# Mutating a nanobody against an Enterococcus cecorum helix-turn-helix protein

The target is a helix-turn-helix domain-containing protein from Enterococcus cecorum.

Target sequence: MDKKAIGERIRLIRLSKGMTLEEFGKLFNTSKGIISRWENGEGLPRPERLVRLSEISGKSVEYILYGK

Starting nanobody, numbered sequentially rather than by an antibody scheme: QVQLQESGGGLVQPGGSLRLSCAASGLFSSIKYAGWFRQAPGKEREFVAMISSSSGITDYADSVKGRFTISRDNGKNTVYLQMDSLKPEDTAVYYCAASTTNTGFRPNSGGGASWGQGTQVTVSS

This is the structural model for those sequences.
Amino acid sequence: MDKKAIGERIRLIRLSKGMTLEEFGKLFNTSKGIISRWENGEGLPRPERLVRLSEISGKSVEYILYGK
Amino acid sequence: QVQLQESGGGLVQPGGSLRLSCAASGLFSSIKYAGWFRQAPGKEREFVAMISSSSGITDYADSVKGRFTISRDNGKNTVYLQMDSLKPEDTAVYYCAASTTNTGFRPNSGGGASWGQGTQVTVSS
Repeated sequence: MDKKAIGERIRLIRLSKGMTLEEFGKLFNTSKGIISRWENGEGLPRPERLVRLSEISGKSVEYILYGK
Repeated sequence: QVQLQESGGGLVQPGGSLRLSCAASGLFSSIKYAGWFRQAPGKEREFVAMISSSSGITDYADSVKGRFTISRDNGKNTVYLQMDSLKPEDTAVYYCAASTTNTGFRPNSGGGASWGQGTQVTVSS
């Protein structure tokens, strides 16, 4: 898995919605610091948060993980 | 600071094509993310397409996927939106946006965001 590419796709989802790191973090009940780590490829969201990202964005989990 | 100027809008029949251009002046190499948004009368501004400068990864709104293509030409400091198979629902003012940071495109998001003035696209028979 390419954590940097995954992080970039997560960042593009947030930017496309016009959200700050803090606003985006609120969608997951988490801090802006955790969102920043995801976007920088410093950790992957847990499976339940990947499902949440998919629901919010309309992107498949497969797209988020692999860029299909 | 980056200044953005859109061009290429116009009136086109359904099924037609247009190519929008977004010319950037100033610190083009500082742009990390570039994108297109649109706003129809009485509606909120909505995301259309985005491209990362460093990775080239793109993202599209579902409503335009497969019909629209975003690209960059670093030699011309320009971001493009190729719009094919246009529909009346695509009628809107199209805005180019660029960010020199990872914090967003909102005008008050930390001073890294720039927006063009918009170019009108009208799809009508």

All structures and binding outcomes here are computed predictions, not measurements.

Candidate 1. On a first look, I57L seems neutral for predicted binding. In the binder's CDR2 loop, I57 rests against target A5, E8 and L12, whereas leucine touches only E8. Binder K65 also comes near the similarly charged target K59. These changes carry no clear cost, and the starting design remains the reference, the best design so far and the basis for the next mutation.

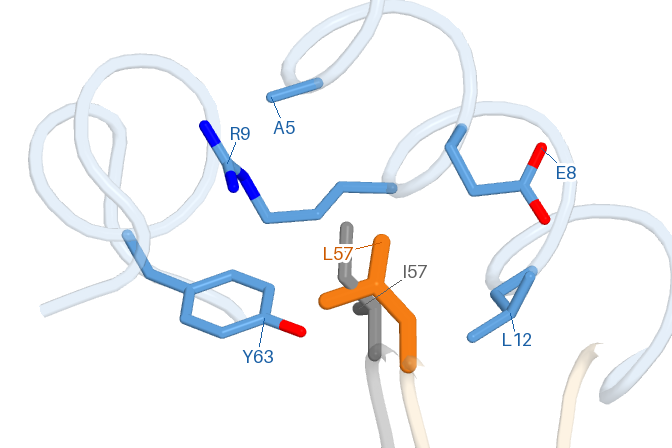
I57L near target A5, E8, R9, L12 and Y63, with the old side chain gray, the new one orange and target residues blue. Each close-up shows one of several predicted models, with close polar atoms joined by dashes; only those that persist from model to model count as bonds in the text.

Candidate 2. Next to the reference, the M50L variant is predicted to bind better. Both side chains at this CDR2 position lie against L12, L15 and S16 on a target helix, so the contacts alone do not explain the gain. Leucine is less flexible than methionine and may settle more readily against the target's leucines. M50L joins the reference.

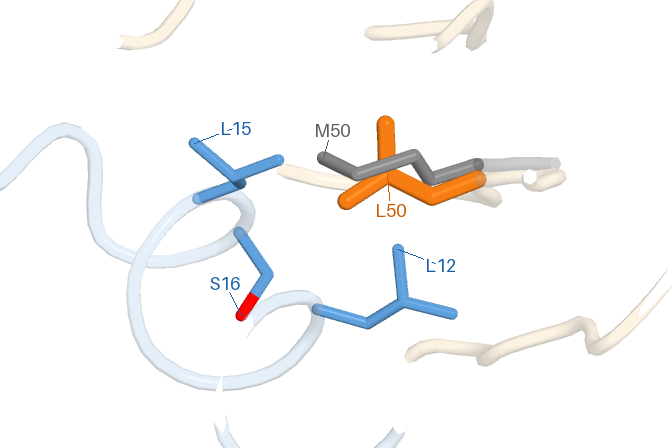
M50L beside target L12, L15 and S16.

Candidate 3. According to the model, S52T probably lowers affinity sharply. Binder S52, in CDR2, hydrogen-bonds to target E8. Threonine retains a hydroxyl but adds a methyl group, which may crowd the site. The variant cannot be placed reliably on the target, so that explanation is tentative. Serine stays.

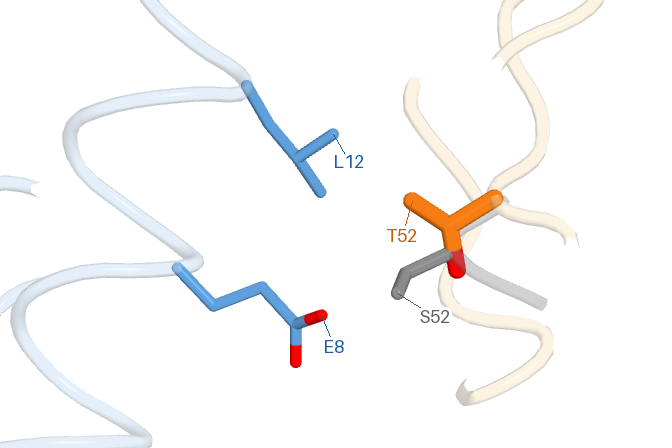
S52T beside target E8 and L12.

Candidate 4. S55W on the binder sends predicted binding far below the reference. S55, also in CDR2, gives target E8 another hydrogen bond. Tryptophan trades it for packing against target K4, A5 and E8, while binder I57, T58 and D59 lose their respective contacts with target A5, Y63 and L12. The large ring seems to disturb its neighbours, and it is not kept.

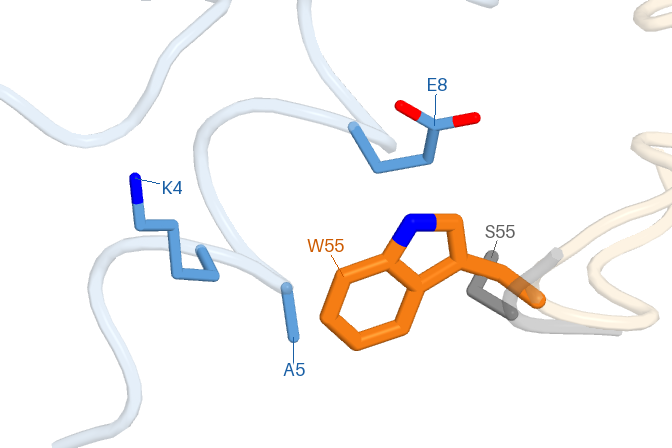
S55W beside target K4, A5 and E8.

Candidate 5. Here the binder carries Y33F, which falls far short of the reference in modelled binding. In CDR1, Y33 hydrogen-bonds to target E8 and R11 and lies against both, as well as L12 and L15. Phenylalanine still meets R11, L12 and L15 but loses the hydrogen bonds and its contact with E8. Only a hydroxyl has been removed, which suggests that these polar interactions matter greatly. Tyrosine stays.

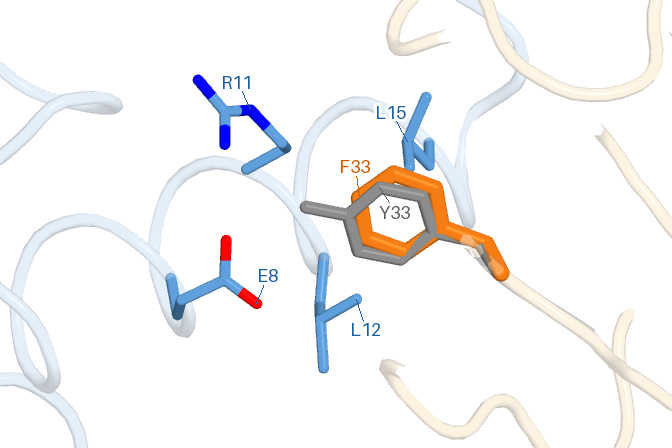
Y33F among target E8, R11, L12 and L15.

Candidate 6. With S53L and I57N, the binder is predicted to grip the target less well. CDR2 position 53 has no stable target contact before or after. Binder I57, which in this reference touches target A5, gives way to an asparagine that hydrogen-bonds to target E8. Meanwhile, binder Y33 loses its bond to E8, T58 its backbone bond to target Y63, and D59 its contact with target L12. The new bond may come at the expense of better ones, though neither mutation can be blamed alone. Both are dropped.

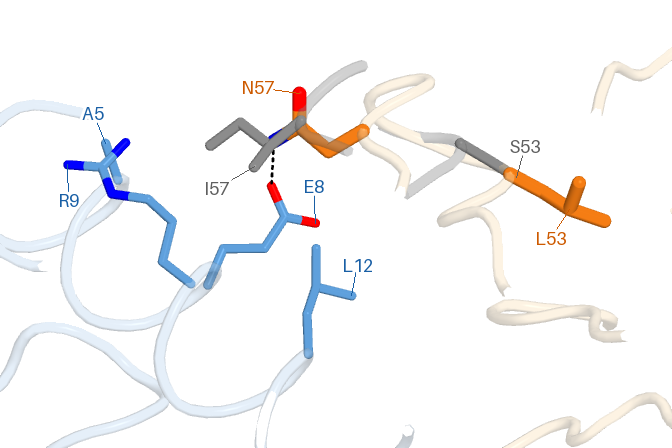
S53L and I57N with target A5, E8, R9 and L12.

Candidate 7. At first glance, I57Q seems to hurt predicted binding. Glutamine contacts target L12 in place of A5. The backbone hydrogen bonds from binder T58 to target Y63 and from binder Y60 to target K59 disappear, as does the contact of binder D59 with target L12. Isoleucine may help hold this stretch of backbone in position, and it is retained.

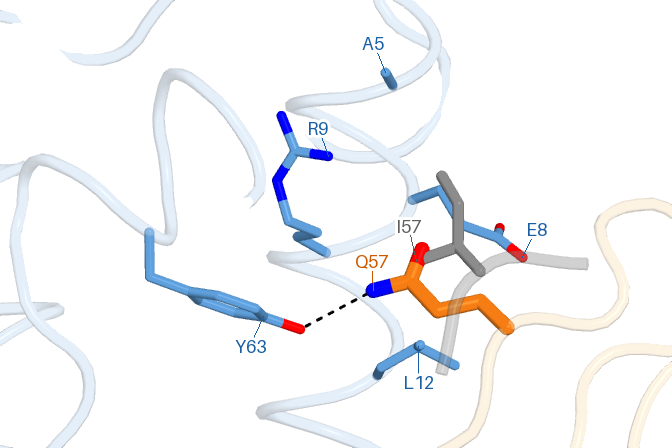
I57Q near target A5, E8, R9, L12 and Y63.

Candidate 8. Compared with the reference, the Y33R variant is expected to bind worse. Arginine preserves the packing against target R11, L12 and L15 and replaces tyrosine's hydrogen bonds with a salt bridge to target E8. It also puts positive charge beside R11, and binder S55 loses its bond to E8. With opposite target charges so close together, attracting one probably means repelling the other. The reference is unchanged.

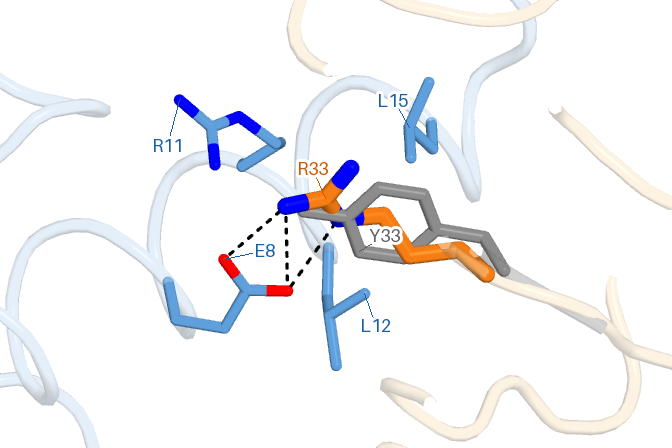
Y33R among target E8, R11, L12 and L15.

Candidate 9. The model suggests that Y33M greatly reduces affinity. It yields no dependable bound arrangement, so there are no new contacts to inspect. Methionine lacks both the ring and the hydroxyl with which tyrosine engages the target helix, a plausible reason for the drop. The mutation is discarded.

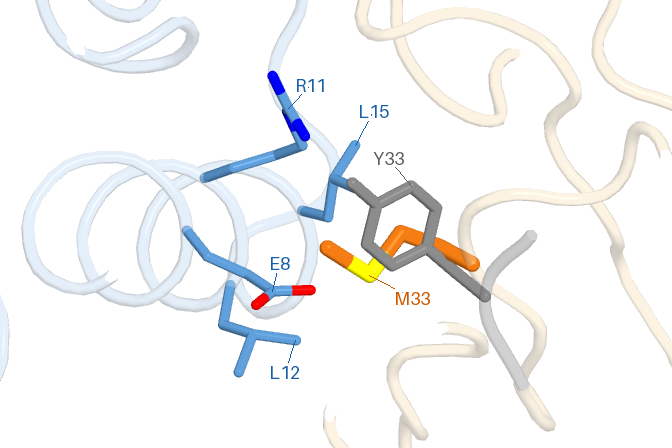
Y33M with target E8, R11, L12 and L15.

Candidate 10. S53M on the binder moves predicted binding above the reference. Neither serine nor methionine makes a lasting target contact at this CDR2 position. Elsewhere, binder framework residue D62 gains a salt bridge with target K59. The benefit may be indirect, but the contacts do not show how it arises. The reference now carries M50L and S53M.

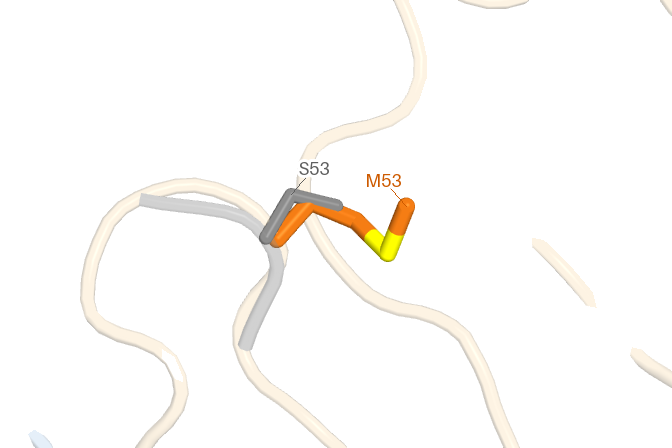
S53M, with no target residue close enough to be drawn.

Candidate 11. This binder carries Y33D and R106V, and it underperforms the reference in computed binding. Aspartate forms a salt bridge with target R11 and still touches L15, but gives up tyrosine's contacts with E8 and L12. In CDR3, the salt bridge from R106 to target E23 is replaced by a valine that only grazes target G18. Binder Y60 and D62 also lose their links to target K59. Either mutation could contribute to the loss, and neither is kept.

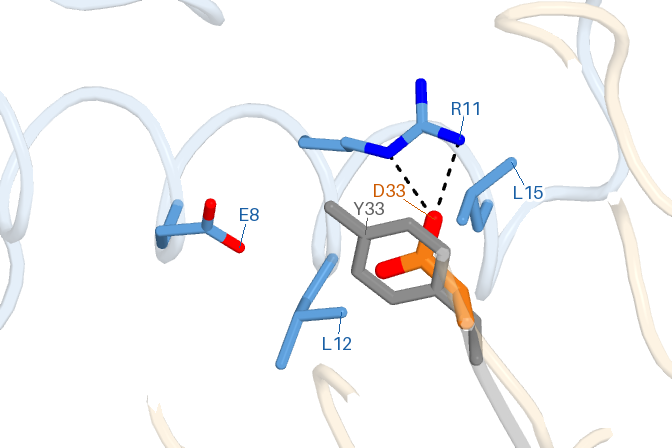
Y33D among target E8, R11, L12 and L15.

Candidate 12. With L50R and D59S, the binder's predicted grip is far weaker, and its position on the target is uncertain. In the reference, binder L50 covers target L12, L15 and S16, while binder D59 touches target L12 and forms a salt bridge with target K59. A long, charged side chain against the leucines could be costly, as could removing the bridge. The two effects cannot be separated, and the pair is set aside.

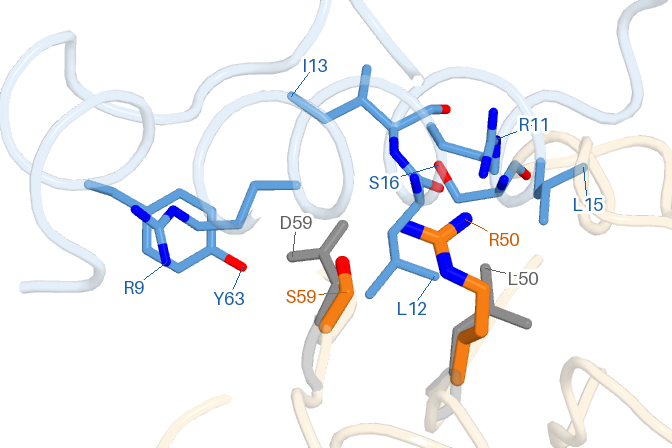
L50R and D59S laid onto the earlier design's pose, near target R9, R11, L12, I13, L15, S16 and Y63.

Candidate 13. On a quick reading, S52L with S55L seems to hurt predicted binding badly. Both serine hydrogen bonds to target E8 give way to nonpolar contacts with it, and binder L52 also reaches target R11 and L12. Binder Y33 loses its hold on E8 and L12, perhaps because it is crowded out. A new bond from binder S54 to E8 and extra packing by binder I57 apparently fail to compensate. Both serines stay.

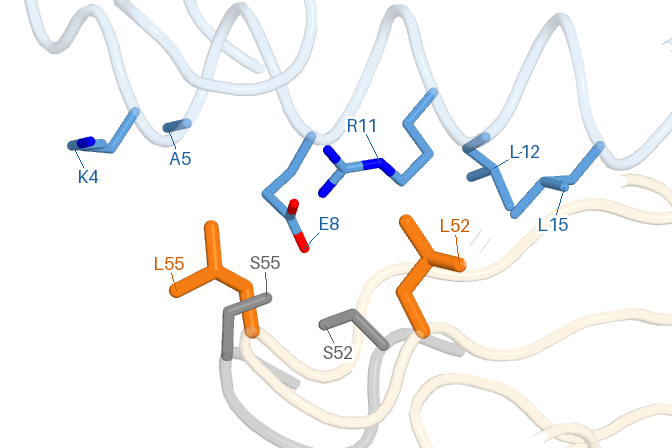
S52L and S55L near target K4, A5, E8, R11, L12 and L15.

Candidate 14. Beside the reference, the variant with S52Y and N102Y is predicted to bind far worse. Before mutation, binder S52 bonds to target E8, and N102 in CDR3 rests on target R11 and makes a backbone hydrogen bond to target R14. Afterwards, no trustworthy complex emerges. Crowding at position 52 would fit the threonine and leucine results, but N102Y may contribute too. Neither is carried forward.

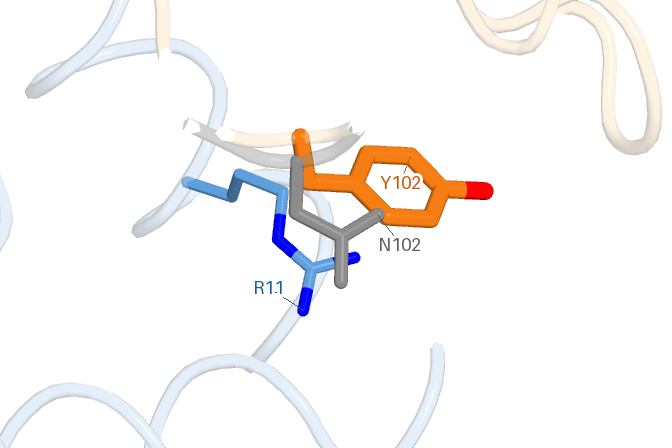
N102Y beside target R11.

Candidate 15. By the model's estimate, L50Y with R106H probably weakens affinity a great deal. Tyrosine adds bulk where binder L50 meets target L12, L15 and S16. Histidine, shorter than arginine and mostly uncharged, is unlikely to preserve the salt bridge to target E23. These are chemical inferences only, since the model settles on no clear binding geometry. The reference stands.

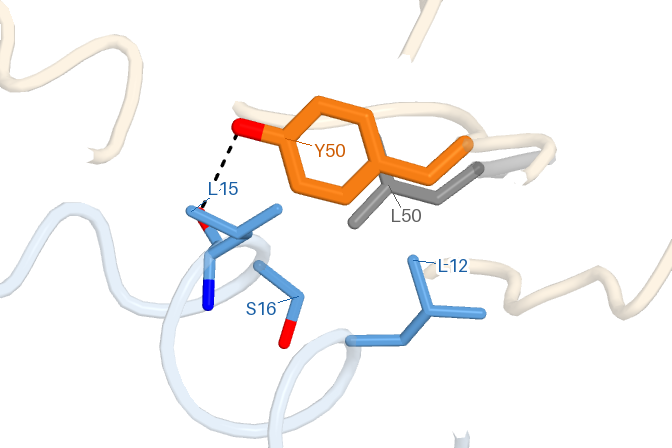
L50Y beside target L12, L15 and S16.

Candidate 16. I57L, now on the binder carrying M50L and S53M, takes predicted binding below the reference. Packing shifts from target A5 and E8 to E8 and L12. Binder Y33 loses contact with E8, and binder T58 loses its backbone bond to target Y63. The same mutation is neutral in the starting design, so its effect appears to depend on the surrounding sequence. Isoleucine stays.

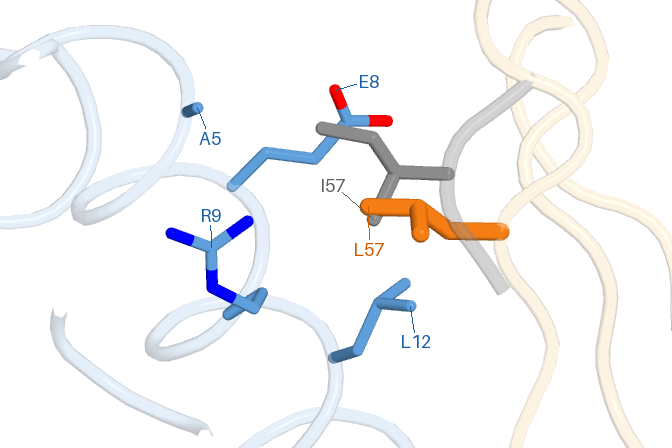
I57L near target A5, E8, R9 and L12.

Candidate 17. Here the binder carries N102R, which trails the reference in predicted binding. Arginine keeps the packing against target R11 and the backbone bond to target R14, and adds a hydrogen bond to target N40. It also brings its positive charge close to R11, and that repulsion may outweigh the added bond. Asparagine is retained.

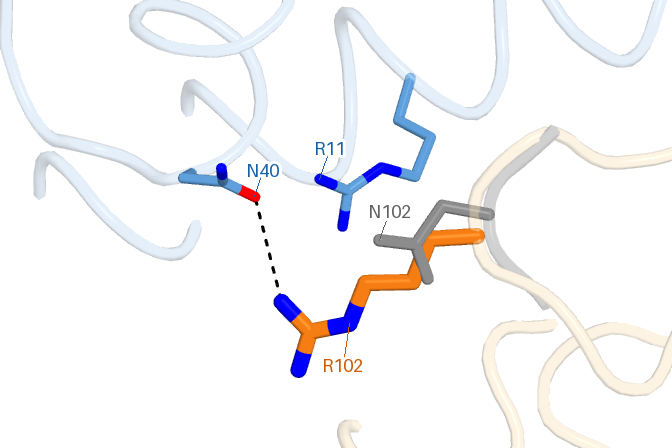
N102R near target R11 and N40.

Candidate 18. With L50N and T103Y, the binder is predicted to hold the target more tightly. Asparagine gives up leucine's contacts with target L15 and S16, but stays against L12 and hydrogen-bonds to its backbone. In CDR3, tyrosine keeps threonine's backbone bond to target R14 and adds packing against target L21. Binder I57 also gains contact with target L12. A satisfied polar group and a new hydrophobic contact could both help, but neither mutation is tested alone. Both enter the reference.

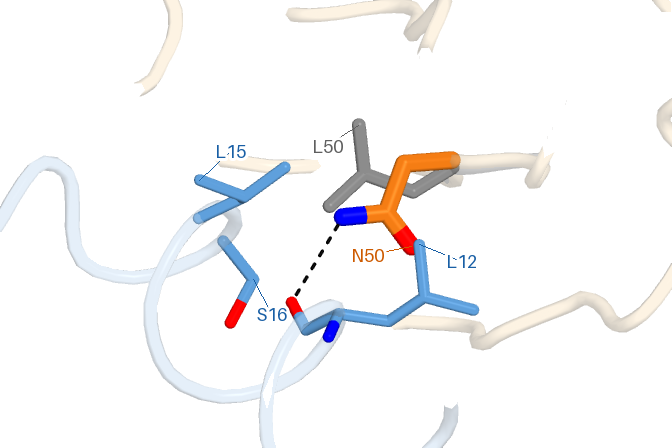
L50N beside target L12, L15 and S16.

The best design overall is candidate 18, which differs from the start by M50N, S53M and T103Y. It is predicted to bind far better than the starting nanobody, and its interface is modelled with confidence.

Final sequence: QVQLQESGGGLVQPGGSLRLSCAASGLFSSIKYAGWFRQAPGKEREFVANISMSSGITDYADSVKGRFTISRDNGKNTVYLQMDSLKPEDTAVYYCAASTTNYGFRPNSGGGASWGQGTQVTVSS

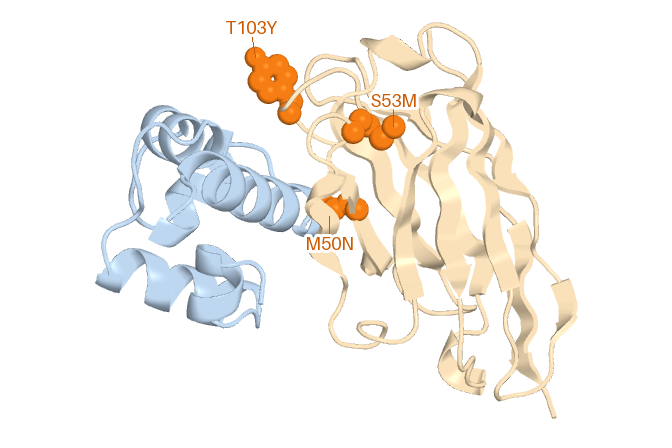
The whole final complex, with the target pale blue, the binder pale orange and the side chains that differ from the start as orange spheres.

The predictions favor a binder that combines hydrogen bonds to target E8 and R11 with packing against target L12 and L15. Binder Y33 does both, and every replacement tried fares worse. Binder positions 52 and 55 favor small serines that bond to E8. At position 50, a medium-sized side chain suits the helix: leucine, or asparagine when accompanied by T103Y. Nothing tried improves on isoleucine at 57, and methionine at 53 helps without a steady target contact.

Around this core, the favored design has salt bridges from binder D59 and D62 to target K59, and from binder R106 to target E23. The backbones of binder T58 and Y60 bond to target Y63 and K59 respectively, and those of binder N102 and Y103 to target R14, with Y103 also lying against target L21. The predictions argue against enlarging binder S52 or S55, removing the hydroxyl of Y33, or placing positive charge beside target R11. Arginine or tyrosine at binder position 50 and removal of the salt bridges also look unfavorable, although that evidence comes only from paired mutations.